Side chains at the interface of an HscB minibinder

The target is a gammaproteobacterial protein containing a co-chaperone HscB C-terminal oligomerisation domain: MAEPGSFYRAPVLAGELVDRISILRIRRQRMDDTDSLLNVEQELAALELTGSALLTNPALQPLLEELQGMNEALWEIEEALRDCEQVHDFSEYFIRLARSAYITRDERASVKRRINFLAGPAIIEEKNHAAH

The starting binder has 63 residues: LALAFILIDAKIKILRAKVRVIYYKTPKGSKELDKMYKEADKMFEEAIEEIEKKIAEEEAKEQ

Backbone model:
Amino acid sequence: MAEPGSFYRAPVLAGELVDRISILRIRRQRMDDTDSLLNVEQELAALELTGSALLTNPALQPLLEELQGMNEALWEIEEALRDCEQVHDFSEYFIRLARSAYITRDERASVKRRINFLAGPAIIEEKNHAAH
Amino acid sequence: LALAFILIDAKIKILRAKVRVIYYKTPKGSKELDKMYKEADKMFEEAIEEIEKKIAEEEAKEQ
Repeated sequence: MAEPGSFYRAPVLAGELVDRISILRIRRQRMDDTDSLLNVEQELAALELTGSALLTNPALQPLLEELQGMNEALWEIEEALRDCEQVHDFSEYFIRLARSAYITRDERASVKRRINFLAGPAIIEEKNHAAH
Repeated sequence: LALAFILIDAKIKILRAKVRVIYYKTPKGSKELDKMYKEADKMFEEAIEEIEKKIAEEEAKEQ
């Protein structure tokens, strides 16, 4: 069992780890460029291995679902904001979309905090020195 | 039991976020649609408050 040699890992809160996994899962679902998908799949596989205990914890499942829902909502909002930016539409519509993004980001932050609380001690230290 | 209430809480919050996205992505609303959305969002908030109160009660029993 050898750890991958190309990653340096820092301590991360449980909520941050599962949030990145959630975002990568959405990217995998939404992207159709093969080279981009390969990069996403490689990172996702590494993070899912690191987070396996969190991802299989029955007590966290509702919060993981909520987090996924918030990130899916944010993807929709941010896509619409990007469309507005491309045509320089900064009207009331843009402002309303931006406000909905702030609301949803606050909800996401709350879910991540609850995940941190239930997961216990906050810092996950990873063994990345073997690859040096 | 607390886990069931936590699941319901999460599903209500997901639905609230989805309704928010649909509403704010509607290019032209009406005064009636705006009123309906604000009333619906308040109902979500009230339901979440009730469920979270129940979760707190159930978690206190487990301790």

The site is mostly helical. It runs from target P62, past the acidic E65, E66 and E76, to R96, S100, T104 and E107, and the binder lays its first helix against it. All structures here, and all gains, losses and ties, are computed rather than measured. Each mutant is made from and compared with the reference, the best design so far, and substitutions always name binder residues.

What does V21K do, putting a charge in the binder's first helix?

Result: The mutant is far less likely to bind, by the model. Binder V21 nestles against target A73, E76 and I77, whereas lysine yields no reliable placement. Despite the nearby acid, this spot seems to suit a compact, nonpolar side chain.

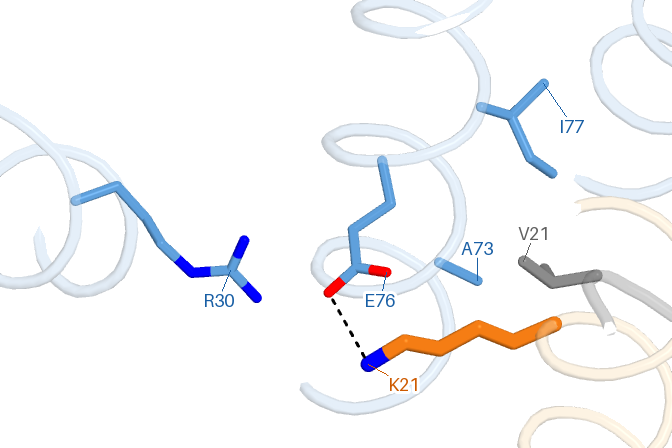
V21K beside target A73, E76 and I77, with the old side chain gray, the new one orange and target residues blue. The close-ups each come from a single predicted structure, whose polar contacts are dashed; the discussion ignores those that don't recur across predictions.

Can a neutral amide stand in for lysine, as in K25Q?

Result: The substitution is expected to reduce affinity sharply. Binder K25 forms a salt bridge with target E76. Glutamine can hydrogen-bond but cannot pair charges, which may be why the predicted complex becomes uncertain.

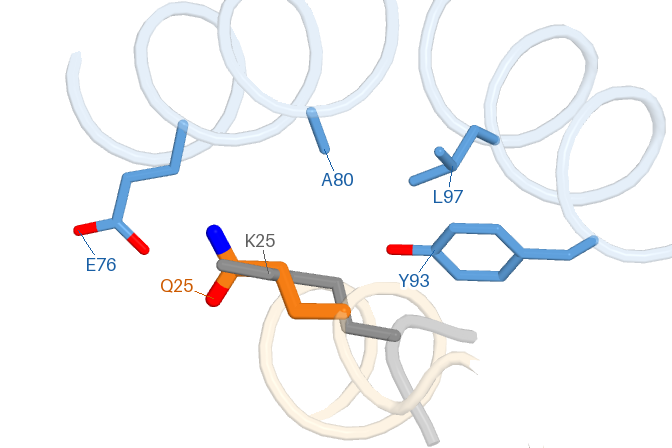
K25Q with target E76, A80, Y93 and L97.

What about an aromatic ring midway along the helix, K13Y?

Result: This mutant underperforms badly in silico, with no dependable docking. Binder K13 lies near the like charge of target R114, but also rests against target E66. Attraction to that acid may outweigh the repulsion.

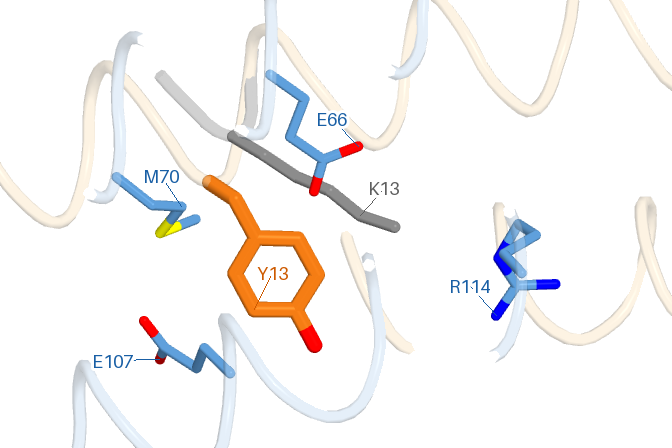
K13Y among target E66, M70, E107 and R114.

How does a small polar residue fare there, in K13T?

Result: The modelled interface deteriorates severely, and the binder's position is again unresolved. Threonine, like tyrosine, offers target E66 no positive charge, so the same explanation could apply.

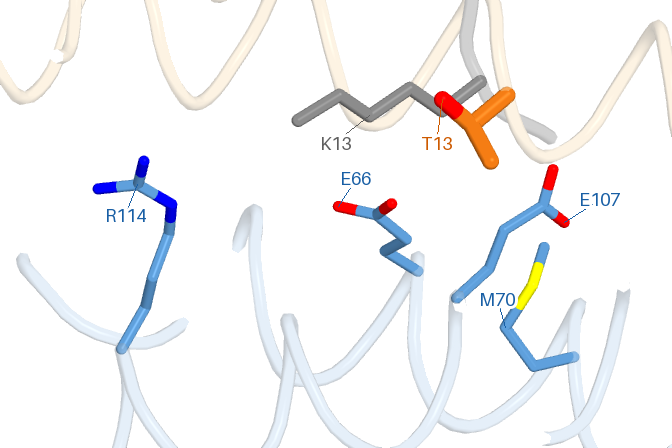
K13T near target E66 and R114.

What follows from two conservative substitutions together, R20K and Y23F?

Result: The pair is expected to reduce affinity greatly, and no convincing complex emerges. In the reference, binder R20 touches target S100, hydrogen-bonds to T104 and forms a salt bridge with E107, while binder Y23 leans on and hydrogen-bonds to target R96. Either change could be responsible.

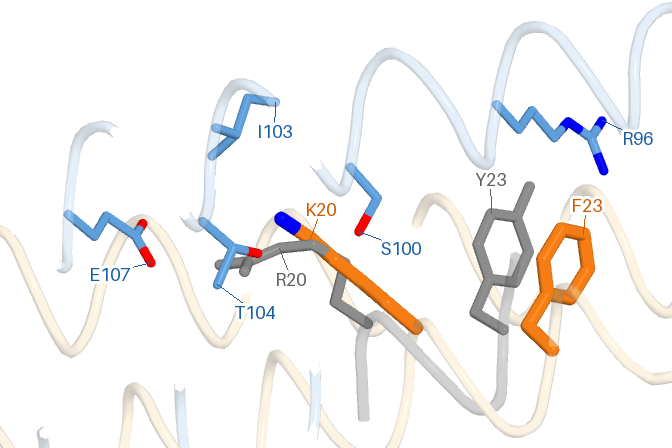
R20K and Y23F with target R96, S100, T104 and E107.

Does it matter where a side chain branches near the start of the helix, as in L3I?

Result: Predicted affinity is about unchanged, and the reference stays. Binder L3 touches target A59 and P62; isoleucine keeps only P62, while binder Y23 gains a backbone hydrogen bond to target R96. This end appears to tolerate a modest change of shape.

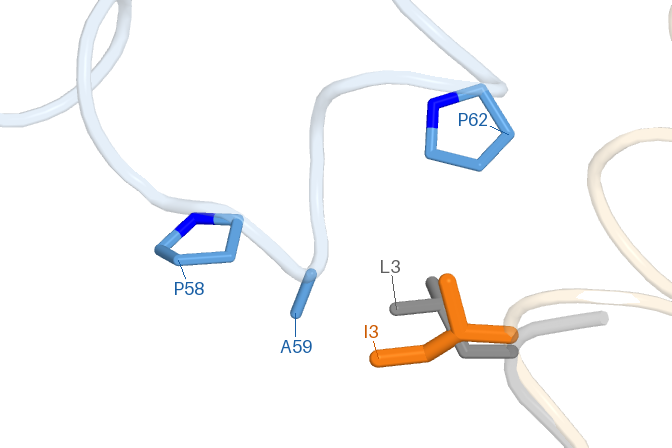
L3I beside target P58, A59 and P62.

Suppose tryptophan goes in at two places, A10W and Y23W?

Result: By the model, binding becomes much less likely, with no trustworthy arrangement of the chains. Binder A10 sits against target P62, where a bulky indole may not fit, but binder Y23 also loses its hydroxyl beside target R96. The effects cannot be separated.

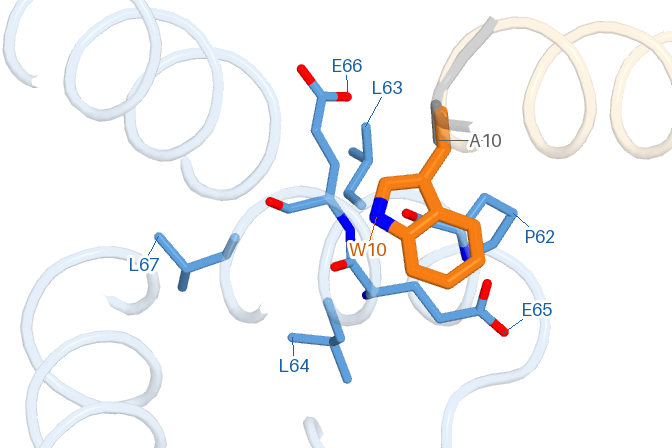
A10W laid onto the reference pose, near target P62, E65 and E66.

What does R20K do by itself?

Result: It underperforms heavily in silico, and the binding geometry is left in doubt. Lysine keeps the charge, but probably cannot span target T104 and E107 as arginine's broad guanidinium group does. This could account for the earlier result with Y23F, whose own effect remains unknown.

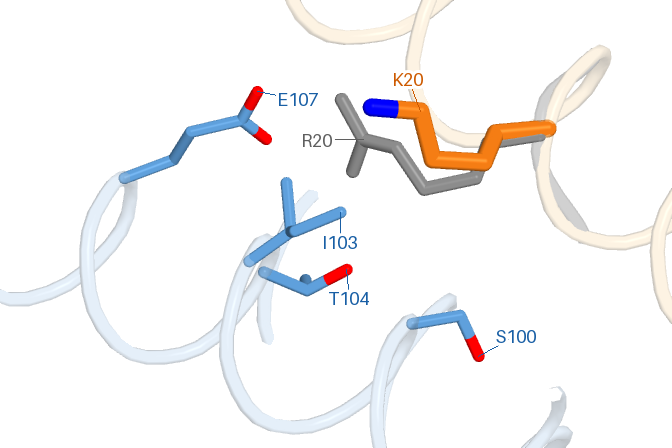
R20K overlaid on the reference pose, with target S100, I103, T104 and E107.

What if the helix becomes less positive, through K13D and R16H?

Result: The modelled interface deteriorates drastically and has no well-defined pose. Aspartate at binder position 13 might attract target R114, but would also face the acidic E66. Binder R16 only grazes target E107, so K13D is the likelier cause, though it is not isolated.

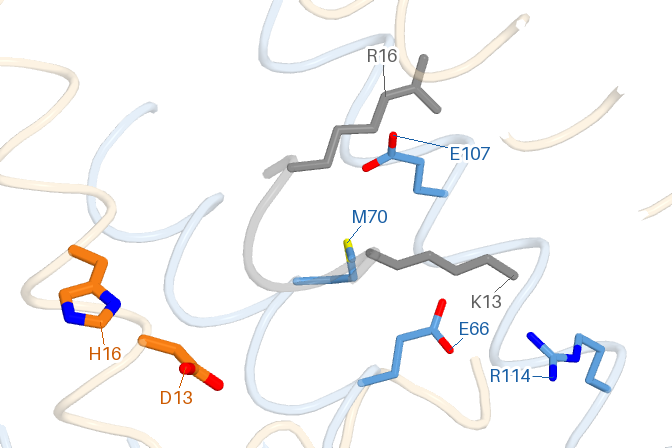
K13D and R16H laid onto the reference pose, with target E66, E107 and R114.

How does a trade of ring for charge, Y24K, turn out?

Result: A large reduction in affinity is expected, and the mutant cannot be placed with confidence. Binder Y24 lies against target R96 and S100. Lysine plausibly gives up that flat packing surface while bringing a positive charge toward the arginine.

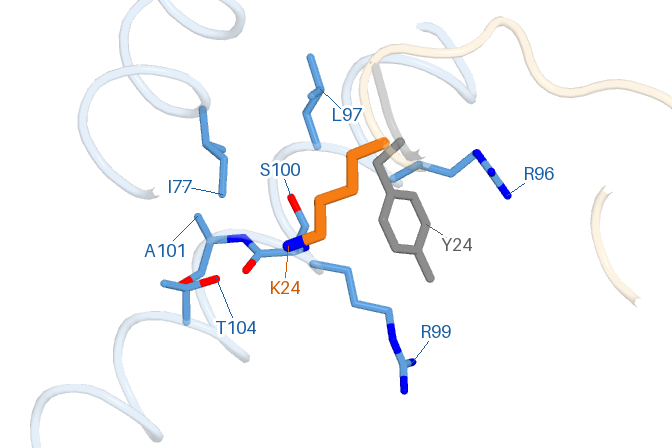
Y24K superimposed on the reference pose, near target R96, L97 and S100.

And the opposite trade next door, K25Y?

Result: This mutant is far less likely to bind, by the model, and its docking is unreliable. Tyrosine, like glutamine, cannot form the salt bridge to target E76, which again suggests that the charge matters.

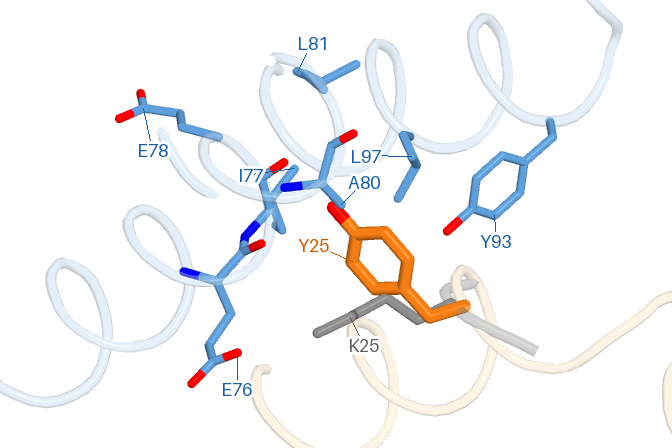
K25Y laid onto the reference pose, near target E76, A80 and Y93.

What happens when the middle of the binding face turns more polar, with I14T?

Result: The mutant underperforms in silico. Binder I14 covers target E65, E66 and G69; threonine keeps G69 and hydrogen-bonds to the side chain and backbone of E66. The pose shifts, adding some packing elsewhere but separating binder D9 from its salt-bridge partner, target R114. The new bonds apparently do not repay what is lost.

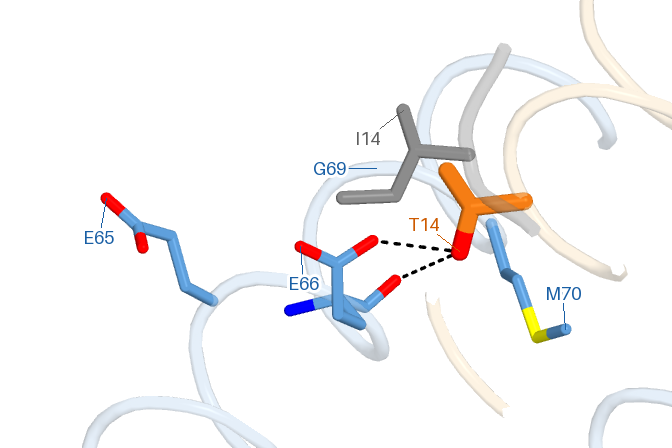
I14T with target E65, E66, G69 and M70.

What comes of trimming a hydrophobic side chain early in the helix, I6A?

Result: It is expected to enhance affinity greatly, and this mutant becomes the reference. Alanine touches target P62, as isoleucine does. Binder Y23 gains a backbone hydrogen bond to target R96 and binder K28 a salt bridge to target E92, while binder L3 leaves target A59. Less bulk may let the whole helix seat better.

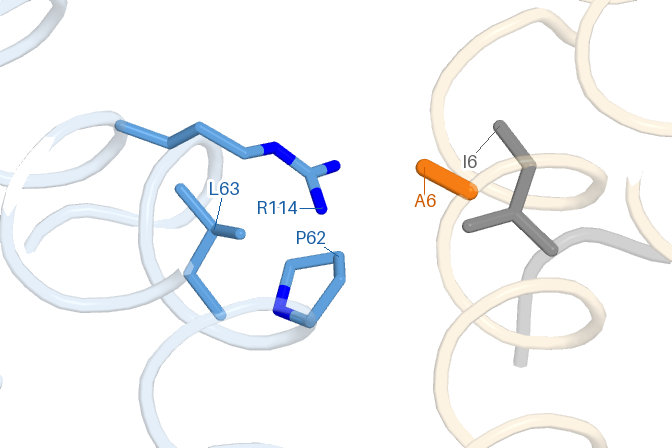
I6A beside target P62, L63 and R114.

With A6 in place, what does G29P do in the loop after the helix?

Result: The modelled interface improves, and G29P is carried forward. Glycine makes no lasting contact, whereas proline rests on target R96. Binder P27 now meets target Y93, although binder K28 loses its bridge to target E92. Proline may help both by packing and by stiffening the loop.

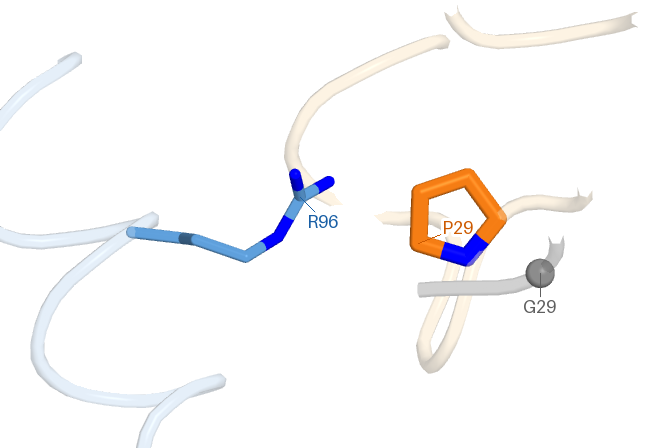
G29P next to target R96.

Can histidine take over from a helix lysine, in K11H?

Result: The mutant performs about equally in silico and is not kept. The salt bridge from binder K11 to target E65 becomes a hydrogen bond, so a polar partner seems sufficient here.

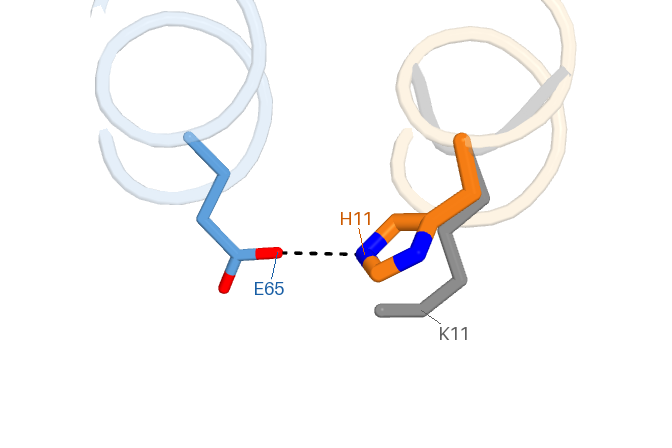
K11H facing target E65.

How does this reference respond to an aromatic residue at position 21, V21Y?

Result: The modelled interface deteriorates markedly. Tyrosine retains valine's contacts with target E76 and I77 but loses A73. Binder A10 picks up target E66, while the bridge from binder K25 to target E76 breaks. As with lysine, the side chain is probably too long for the space.

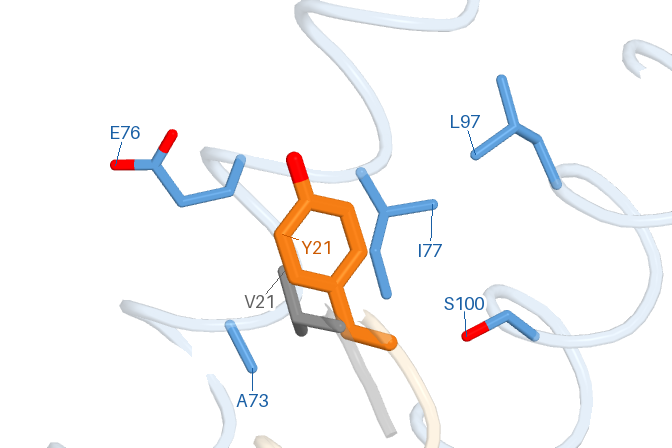
V21Y among target A73, E76 and I77.

What if helix and loop change together, with L7M and P27R?

Result: The mutant outperforms the reference in silico and replaces it. Binder L7 touches only target P62, while the flexible methionine also reaches Q61 and E65. Binder R27 keeps proline's contact with target Y93 and adds a salt bridge to target D89, though binder Y23 stops packing against target R96. Both substitutions extend the interface, and neither can be credited alone.

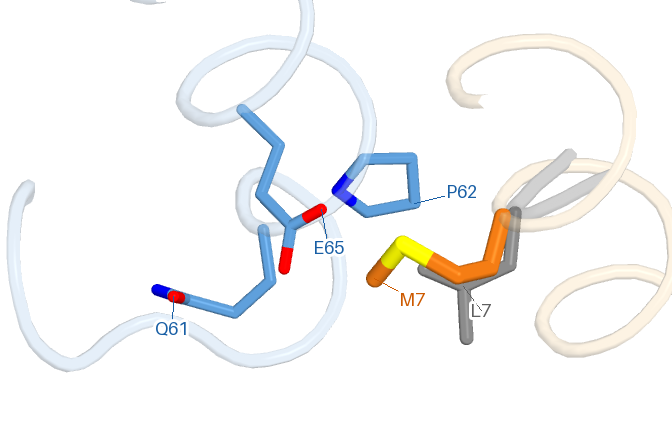
L7M with target Q61, P62 and E65.

What does Y23Q do on this background?

Result: Binding is much less likely, by the model, so tyrosine stays. Binder Y23 has a backbone hydrogen bond to target R96, which glutamine hardly reaches, and binder R20 also loses its hydrogen bond to target T104. The ring may help position this end of the helix, but the contacts do not show how.

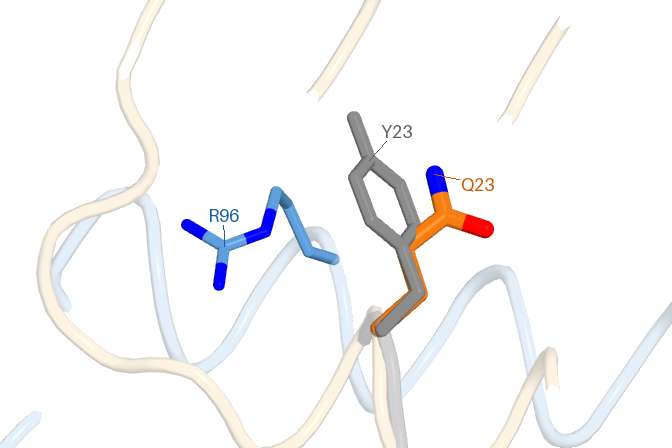
Y23Q beside target R96.

The best design overall carries I6A, L7M, P27R and G29P. It far outperforms the start in silico, with a confidently predicted interface.

Its sequence is: LALAFAMIDAKIKILRAKVRVIYYKTRKPSKELDKMYKEADKMFEEAIEEIEKKIAEEEAKEQ

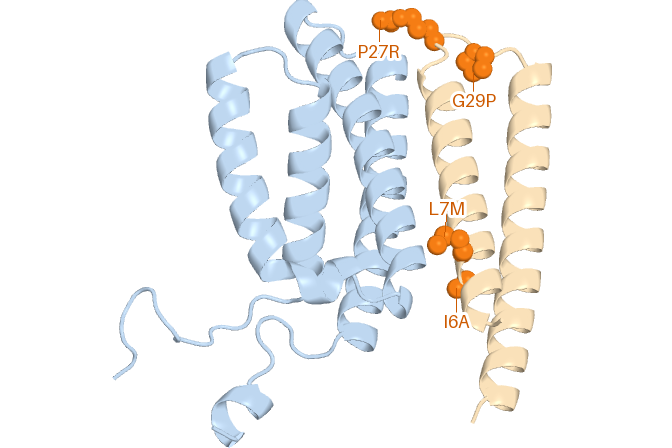
The final complex, with the target pale blue, the binder pale orange and side chains that differ from the start as orange spheres.

What, then, does this target want? The predictions favor a helix with binder R20 spanning target T104 and E107, binder K25 paired with target E76, and binder K13 against target E66. Between them, they favor branched, nonpolar side chains at binder I14 and V21, with the rings of binder Y23 and Y24 near target R96.

Facing target P62, they favor alanine at binder position 6, and perhaps at 10. In the binder's loop they favor P29, along with R27 reaching target D89 when accompanied by binder M7. Binder positions 3 and 11 allow some latitude. The changes to avoid, on these predictions, are long or bulky residues at binder position 21, loss of positive charge at 13 or 25, threonine at 14, flexible polar replacements for the rings at 23 and 24, and even the seemingly mild exchange of arginine for lysine at 20.